Biochemist: A lysine sits on an exposed strand in our target, a thioesterase domain-containing protein. How does the 73-residue minibinder fit around it?

Target sequence: MRALPPYADLLGLSIAELRDGMPLLTMPFGEAVLGRPGFVHGGAIAGLLEMAAFAALHASLADEADVTVKPVNVSVDYLRGGREKITYALGHVSRLGRRIANVDVSAWQDDPGAPIATARMTMLLRRG

Starting binder: SDDFYVYITAQNISDDPDEYRYRVTTTILDDDDDFDDDDDDYDYFFFLFKVFFFFFDYIDYYGFDFGSIYIVK

Structural biologist: Every structure and outcome here comes from computation, not measurement. That lysine, target Lys70, forms a salt bridge with binder Asp30. The binder's second strand pairs with the target's strand, its Tyr22, Val24, Thr26 and Ile28 making backbone hydrogen bonds to target Tyr78, Val76, Val74 and Val72. Binder Phe35 rests against the lysine from a loop, and a helix lays Tyr42, Phe45, Phe49, Phe52, Phe53 and Phe56 across the neighboring, largely nonpolar target surface.

Biochemist: Call the best design so far the template. What does Asp36→Asn + Asp41→Glu do to it?

Structural biologist: It scores level with the template, which stays. Binder Asp41, on the helix, forms a salt bridge with target Arg2 and a hydrogen bond with target His58. The longer glutamate keeps both and also reaches the target's Phe54 and Val69 backbone. In the loop, Asn36 gives up a glancing contact with target Arg126.

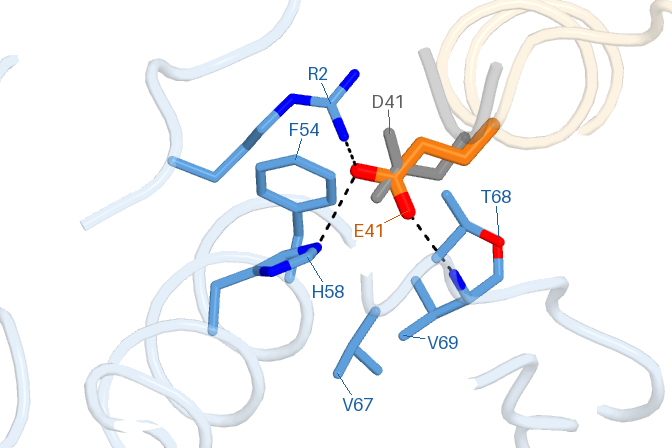
Asp41→Glu, with the old side chain gray, the new one orange, and target residues including Arg2, His58 and Val69 blue. Throughout, dashed lines are the polar contacts of just the one model drawn; the text follows the consensus of the predictions, so the two can differ.

Biochemist: And Asp41→Glu + Tyr62→Asn?

Structural biologist: Predicted affinity is essentially unchanged, so neither is kept. Glu41 again bonds to the backbone of target Val69, while binder position 62 has no lasting target contact with either side chain. Elsewhere, binder Asp34 loses its hydrogen bond to target Lys70.

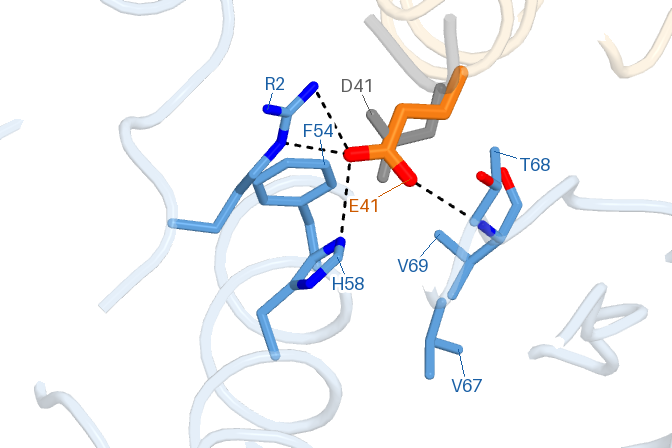
Asp41→Glu beside target Arg2, Phe54, His58 and Val69.

Biochemist: What about Tyr22→Glu + Leu48→Lys + Phe53→Ser?

Structural biologist: That scores below the template, and the binder can no longer be placed reliably. In the template, Tyr22 pairs with target Tyr78, Leu48 lies against target Glu50 and Pro71, and Phe53 covers target Leu11, Gly43 and Ala44. Losing so much nonpolar surface plausibly hurts, but no single mutation can be blamed.

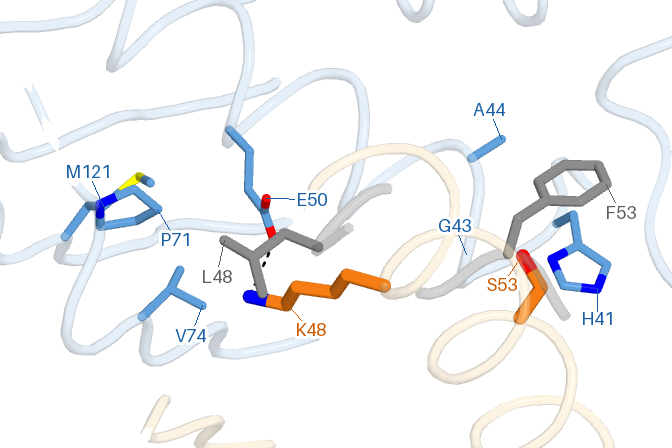
Leu48→Lys + Phe53→Ser with target Gly43, Ala44, Glu50 and Pro71.

Biochemist: How does Phe4→Glu + Thr27→Lys + Phe46→Trp fare?

Structural biologist: It is computed to be neutral, and the template stands. Glu4, on the first strand, gains a salt bridge to target Lys70, while Lys27 loses threonine's hydrogen bond to target Asn73. Trp46 touches target Tyr7 and Leu10 but lacks the earlier backbone hydrogen bond to that tyrosine. Gains and losses may cancel.

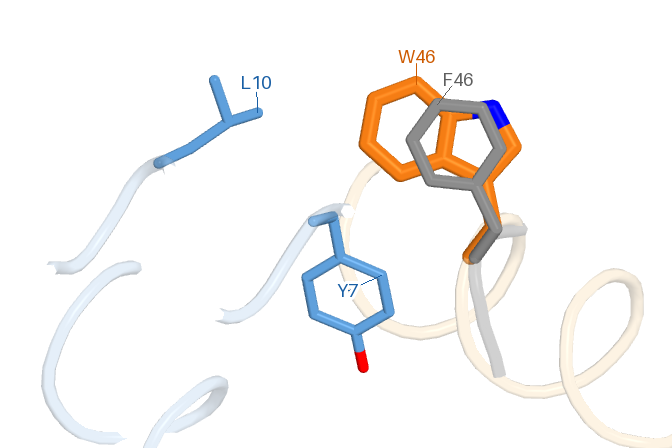
Phe46→Trp next to target Tyr7 and Leu10.

Biochemist: What happens with Phe4→Tyr + Phe45→Val?

Structural biologist: The modelled interaction gets weaker, with no dependable bound arrangement. Binder Phe4 has no regular partner, whereas Phe45 sits in a pocket lined by target Tyr7, Met51, Phe54, Val69, Pro71 and Met123. Valine probably underfills it, though that mutation is not isolated.

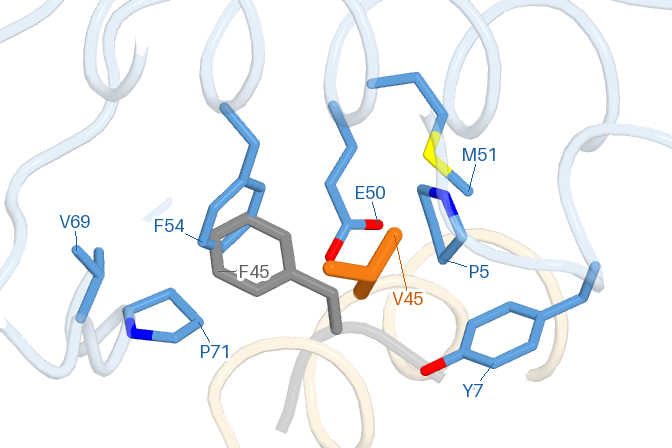
Phe45→Val among target Tyr7, Met51, Phe54, Val69 and Pro71.

Biochemist: And the trial with Arg21→Leu + Thr27→His + Tyr44→Gln?

Structural biologist: It is expected to reduce affinity, and the binder's placement becomes uncertain. The template's Arg21 leans on target Leu79, Thr27 bonds to target Asn73, and Tyr44 covers target Lys70 and Pro71. Removing a positive charge near target Arg80 might ease repulsion, but any such benefit appears outweighed.

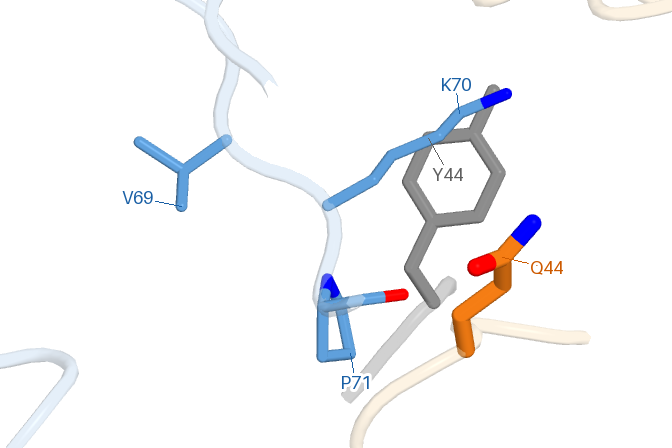
Tyr44→Gln near target Val69, Lys70 and Pro71.

Biochemist: What comes of Ile13→Tyr + Asp34→Glu + Tyr62→Leu?

Structural biologist: The set is computed to be unfavorable. Binder Ile13 touches target Asp77 from a loop, and tyrosine loses that contact. Glu34 keeps the backbone hydrogen bond to target Lys70, and Leu62 stays off the interface. Binder Phe52 also leaves target Glu50, but that happens in neutral trials too, so the contacts explain little.

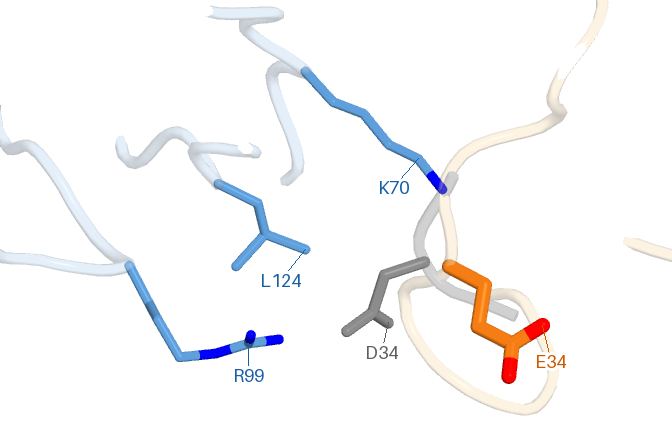
Asp34→Glu with target Lys70, Arg99 and Leu124.

Biochemist: How about Thr25→Trp + Tyr44→Thr?

Structural biologist: The modelled interaction is about as strong as before, and the template is retained. Trp25 only grazes the target strand, giving up a hydrogen bond to its Ser75, while binder Tyr22 gains packing against target Tyr78. Thr44 still touches target Lys70 and Pro71, so a ring seems optional there.

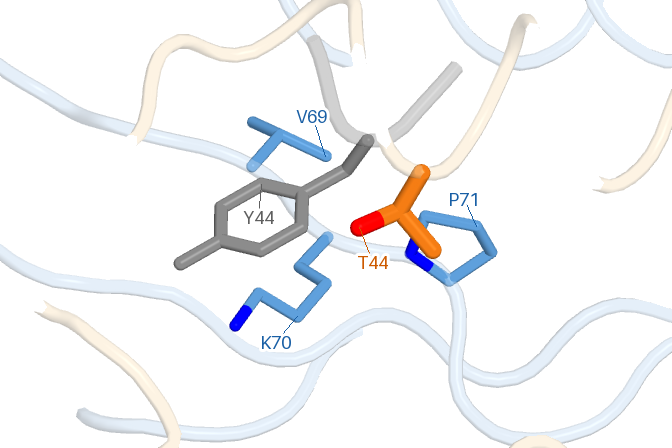
Tyr44→Thr beside target Val69, Lys70 and Pro71.

Biochemist: What does Asp37→Ala + Phe49→Trp + Phe56→Ile give?

Structural biologist: A design that scores below the template. Trp49 keeps target Tyr7 and Leu11 and adds a hydrogen bond to the target's Gly43 backbone. Ile56 trades target His41 for Tyr78, and Ala37 no longer brushes target Arg126. Meanwhile binder Phe45 loses target Val69 and Pro71, so the bulkier tryptophan may be nudging the helix out of place.

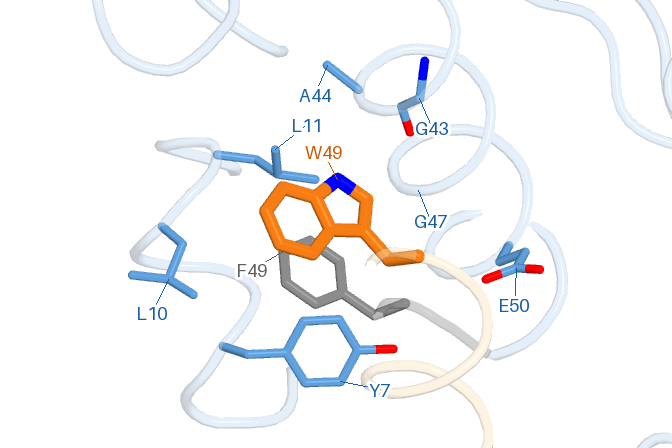
Phe49→Trp among target Tyr7, Leu10, Leu11, Gly43 and Gly47.

Biochemist: And Asp57→Gln + Tyr62→Ser?

Structural biologist: Affinity is expected to fall, and no convincing complex emerges. Binder Asp57, late in the helix, hydrogen-bonds to target His41, while Tyr62 has no stable partner. The histidine may prefer a short carboxylate, although serine could instead unsettle the binder's own helix.

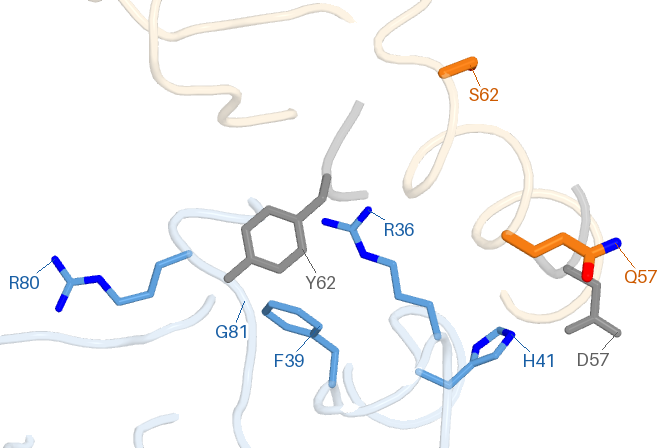
Asp57→Gln + Tyr62→Ser with target Arg36, Phe39, His41 and Arg80.

Biochemist: What about neighboring mutations, Asp34→Trp + Phe35→Gln?

Structural biologist: They score about the same as the template and are not carried forward. Gln35 lets go of the target patch formed by Thr68, Lys70, Leu124, Leu125 and Arg126, and Trp34 takes it over in place of aspartate's backbone hydrogen bond. The patch seems to accept a ring from either loop position.

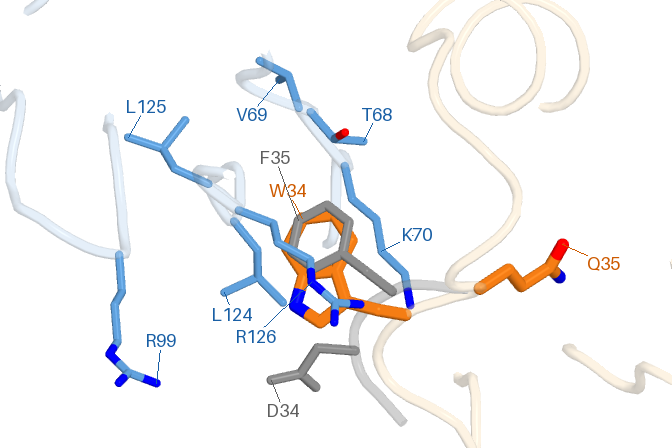
Asp34→Trp + Phe35→Gln by target Thr68, Lys70, Leu124, Leu125 and Arg126.

Biochemist: How does Asp33→Asn + Phe45→Tyr compare?

Structural biologist: It is computed to be unfavorable, leaving the binding geometry unresolved. Binder Asp33 only skims target Lys70, so suspicion falls on position 45. Tyrosine would push a hydroxyl toward target Met51, Val69 and Met123, where it may find neither room nor a partner.

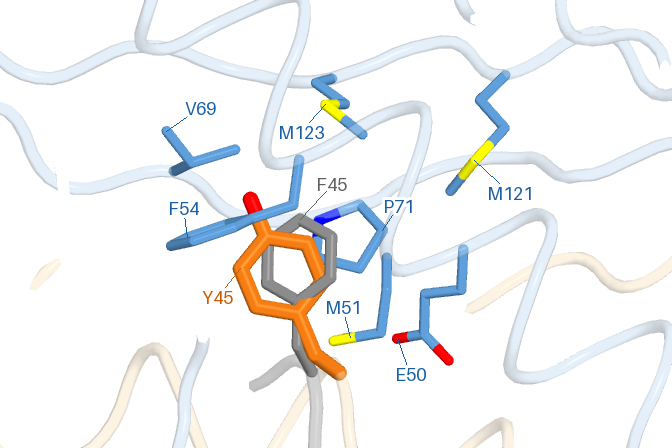
Phe45→Tyr among target Met51, Phe54, Val69, Met121 and Met123.

Biochemist: Where does Asp41→Glu + Leu48→Met + Phe53→Tyr land?

Structural biologist: It scores roughly even with the template, which is kept. Glu41 again reaches the target's Val69 backbone, and Met48 swaps target Pro71 for Val74. Tyr53 leaves target Leu11 for His41 and hydrogen-bonds to the backbone of target Ala32. Binder Ile28, however, stops resting against target Pro71 and Val72, which may offset those gains.

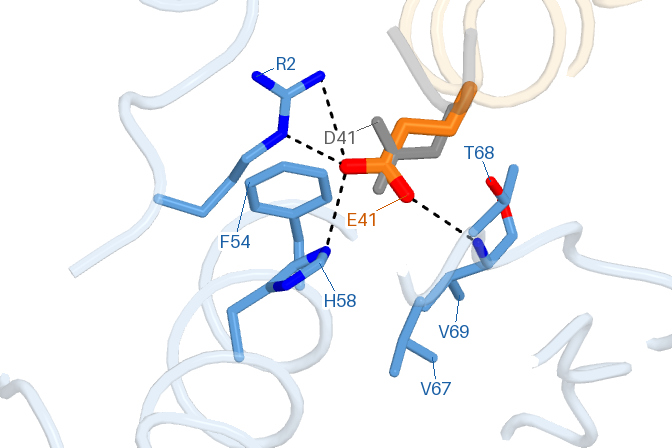
Asp41→Glu with target Arg2, Phe54, His58 and Val69.

Biochemist: And Val24→Leu + Thr27→Leu + Phe45→Tyr?

Structural biologist: This scores below the template, without a trustworthy placement. Tyr45 is again a suspect. However, Leu27 cannot make threonine's side-chain hydrogen bond to target Asn73, and Leu24 replaces a strand-favoring valine that rests on target Tyr78, so the cause may be shared.

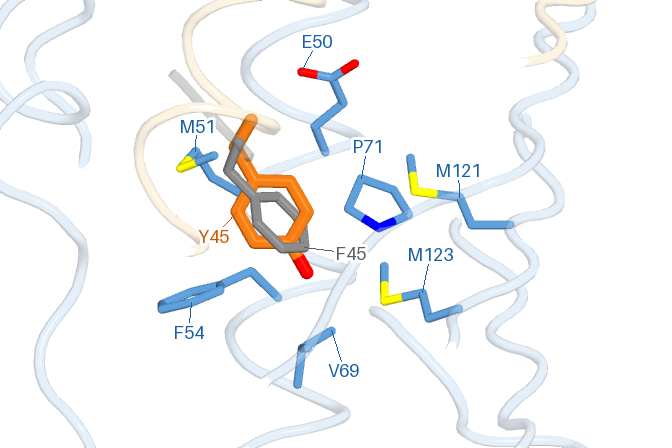
Phe45→Tyr surrounded by target Glu50, Met51, Phe54, Pro71 and Met123.

Biochemist: What is the effect of Val24→Met + Tyr44→Glu + Phe53→Leu?

Structural biologist: The modelled interaction gets weaker, and the complex is too uncertain to show new contacts. Methionine may support pairing with target Val76 less well than valine does. The other mutations remove one ring from target Lys70 and Pro71 and another from target Gly43 and Ala44. Any of these could be responsible.

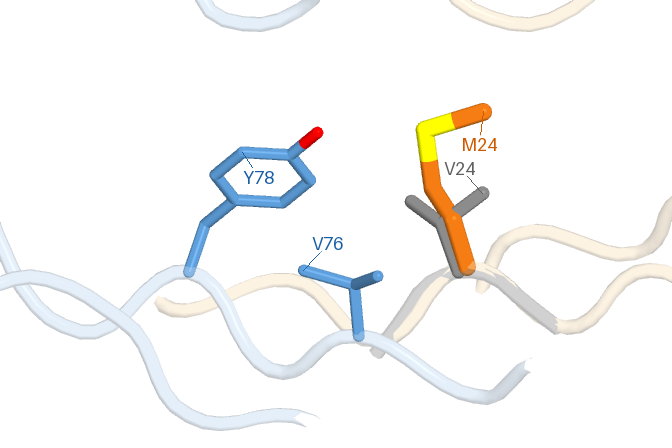
Val24→Met next to target Val76 and Tyr78.

Biochemist: How does Thr26→Ala + Asp41→Glu + Phe53→Trp turn out?

Structural biologist: It is expected to enhance affinity, and all three mutations enter the template. Ala26 keeps the backbone hydrogen bond with target Val74, which needs no particular side chain. Glu41 holds target Arg2 and His58 while adding Phe54 and the Val69 backbone. Trp53 gives up target Leu11 and spreads over His41, Gly43 and Ala44, where the small glycine and alanine may leave room for a broad ring. Since Glu41 appears in neutral trials, Trp53, Ala26 or the combination may make the difference, but none is isolated.

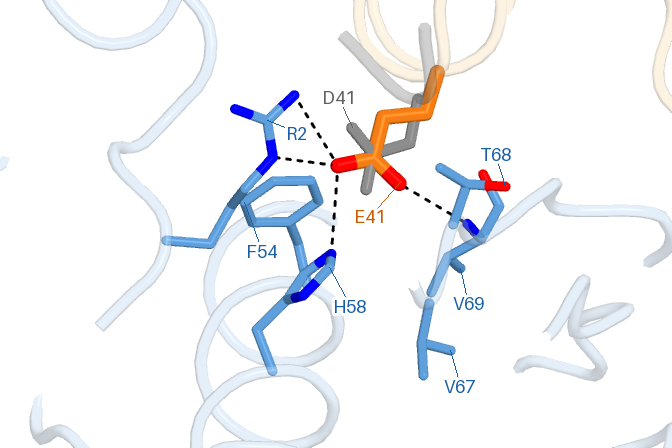
Asp41→Glu near target Arg2, Phe54, His58, Thr68 and Val69.

Biochemist: And Asp30→Gln + Val51→Ala on that template?

Structural biologist: The pair is computed to be favorable, and both are carried forward. On the pairing strand, Gln30 replaces the salt bridge to target Lys70 with a hydrogen bond. Helix position 51 stays clear of the target either way, and binder Tyr22 gains packing against target Tyr78. A neutral amide might ease repulsion within the binder's aspartate-rich stretch, and alanine generally suits a helix better than valine, but the contacts alone do not settle the cause.

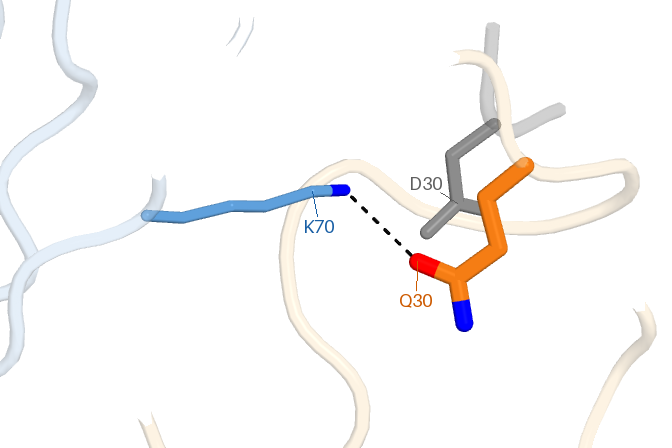
Asp30→Gln beside target Lys70.

Biochemist: Which design is best overall?

Structural biologist: The one carrying Thr26→Ala + Asp30→Gln + Asp41→Glu + Val51→Ala + Phe53→Trp. It scores far above the starting binder, and its interface is predicted with confidence.

Final binder: SDDFYVYITAQNISDDPDEYRYRVTATILQDDDDFDDDDDEYDYFFFLFKAFWFFFDYIDYYGFDFGSIYIVK

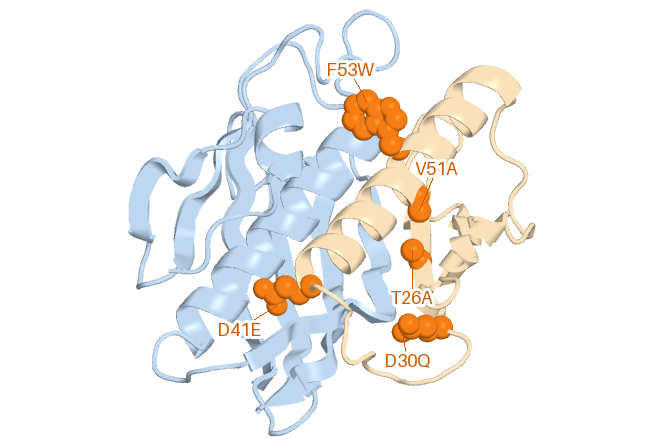
The whole final complex, with the target pale blue, the binder pale orange, and side chains that differ from the start as orange spheres.

Biochemist: So what does this target want from a binder?

Structural biologist: The predictions favor a paired strand beside an aromatic helix face. Binder positions 22, 24, 26 and 28 supply the backbone hydrogen bonds, with valine at 24 and alanine sufficient at 26. On the helix, the favored design has Phe45 in the nonpolar pocket, Trp53 over target Gly43 and Ala44, and Tyr42, Leu48, Phe49, Phe52 and Phe56 covering the surrounding surface. A loop ring at 34 or 35 covers target Leu124 and Leu125. Polar partners line the edges: Glu41 for target Arg2 and His58, Asp57 for target His41, and Gln30 for target Lys70, which apparently needs no salt bridge there.

The predictions disfavor sets that shrink Phe45 or add a hydroxyl to it, remove the ring at 53, lengthen Val24 or replace Asp57. Each of those mutations comes with others, so these cautions remain inferences.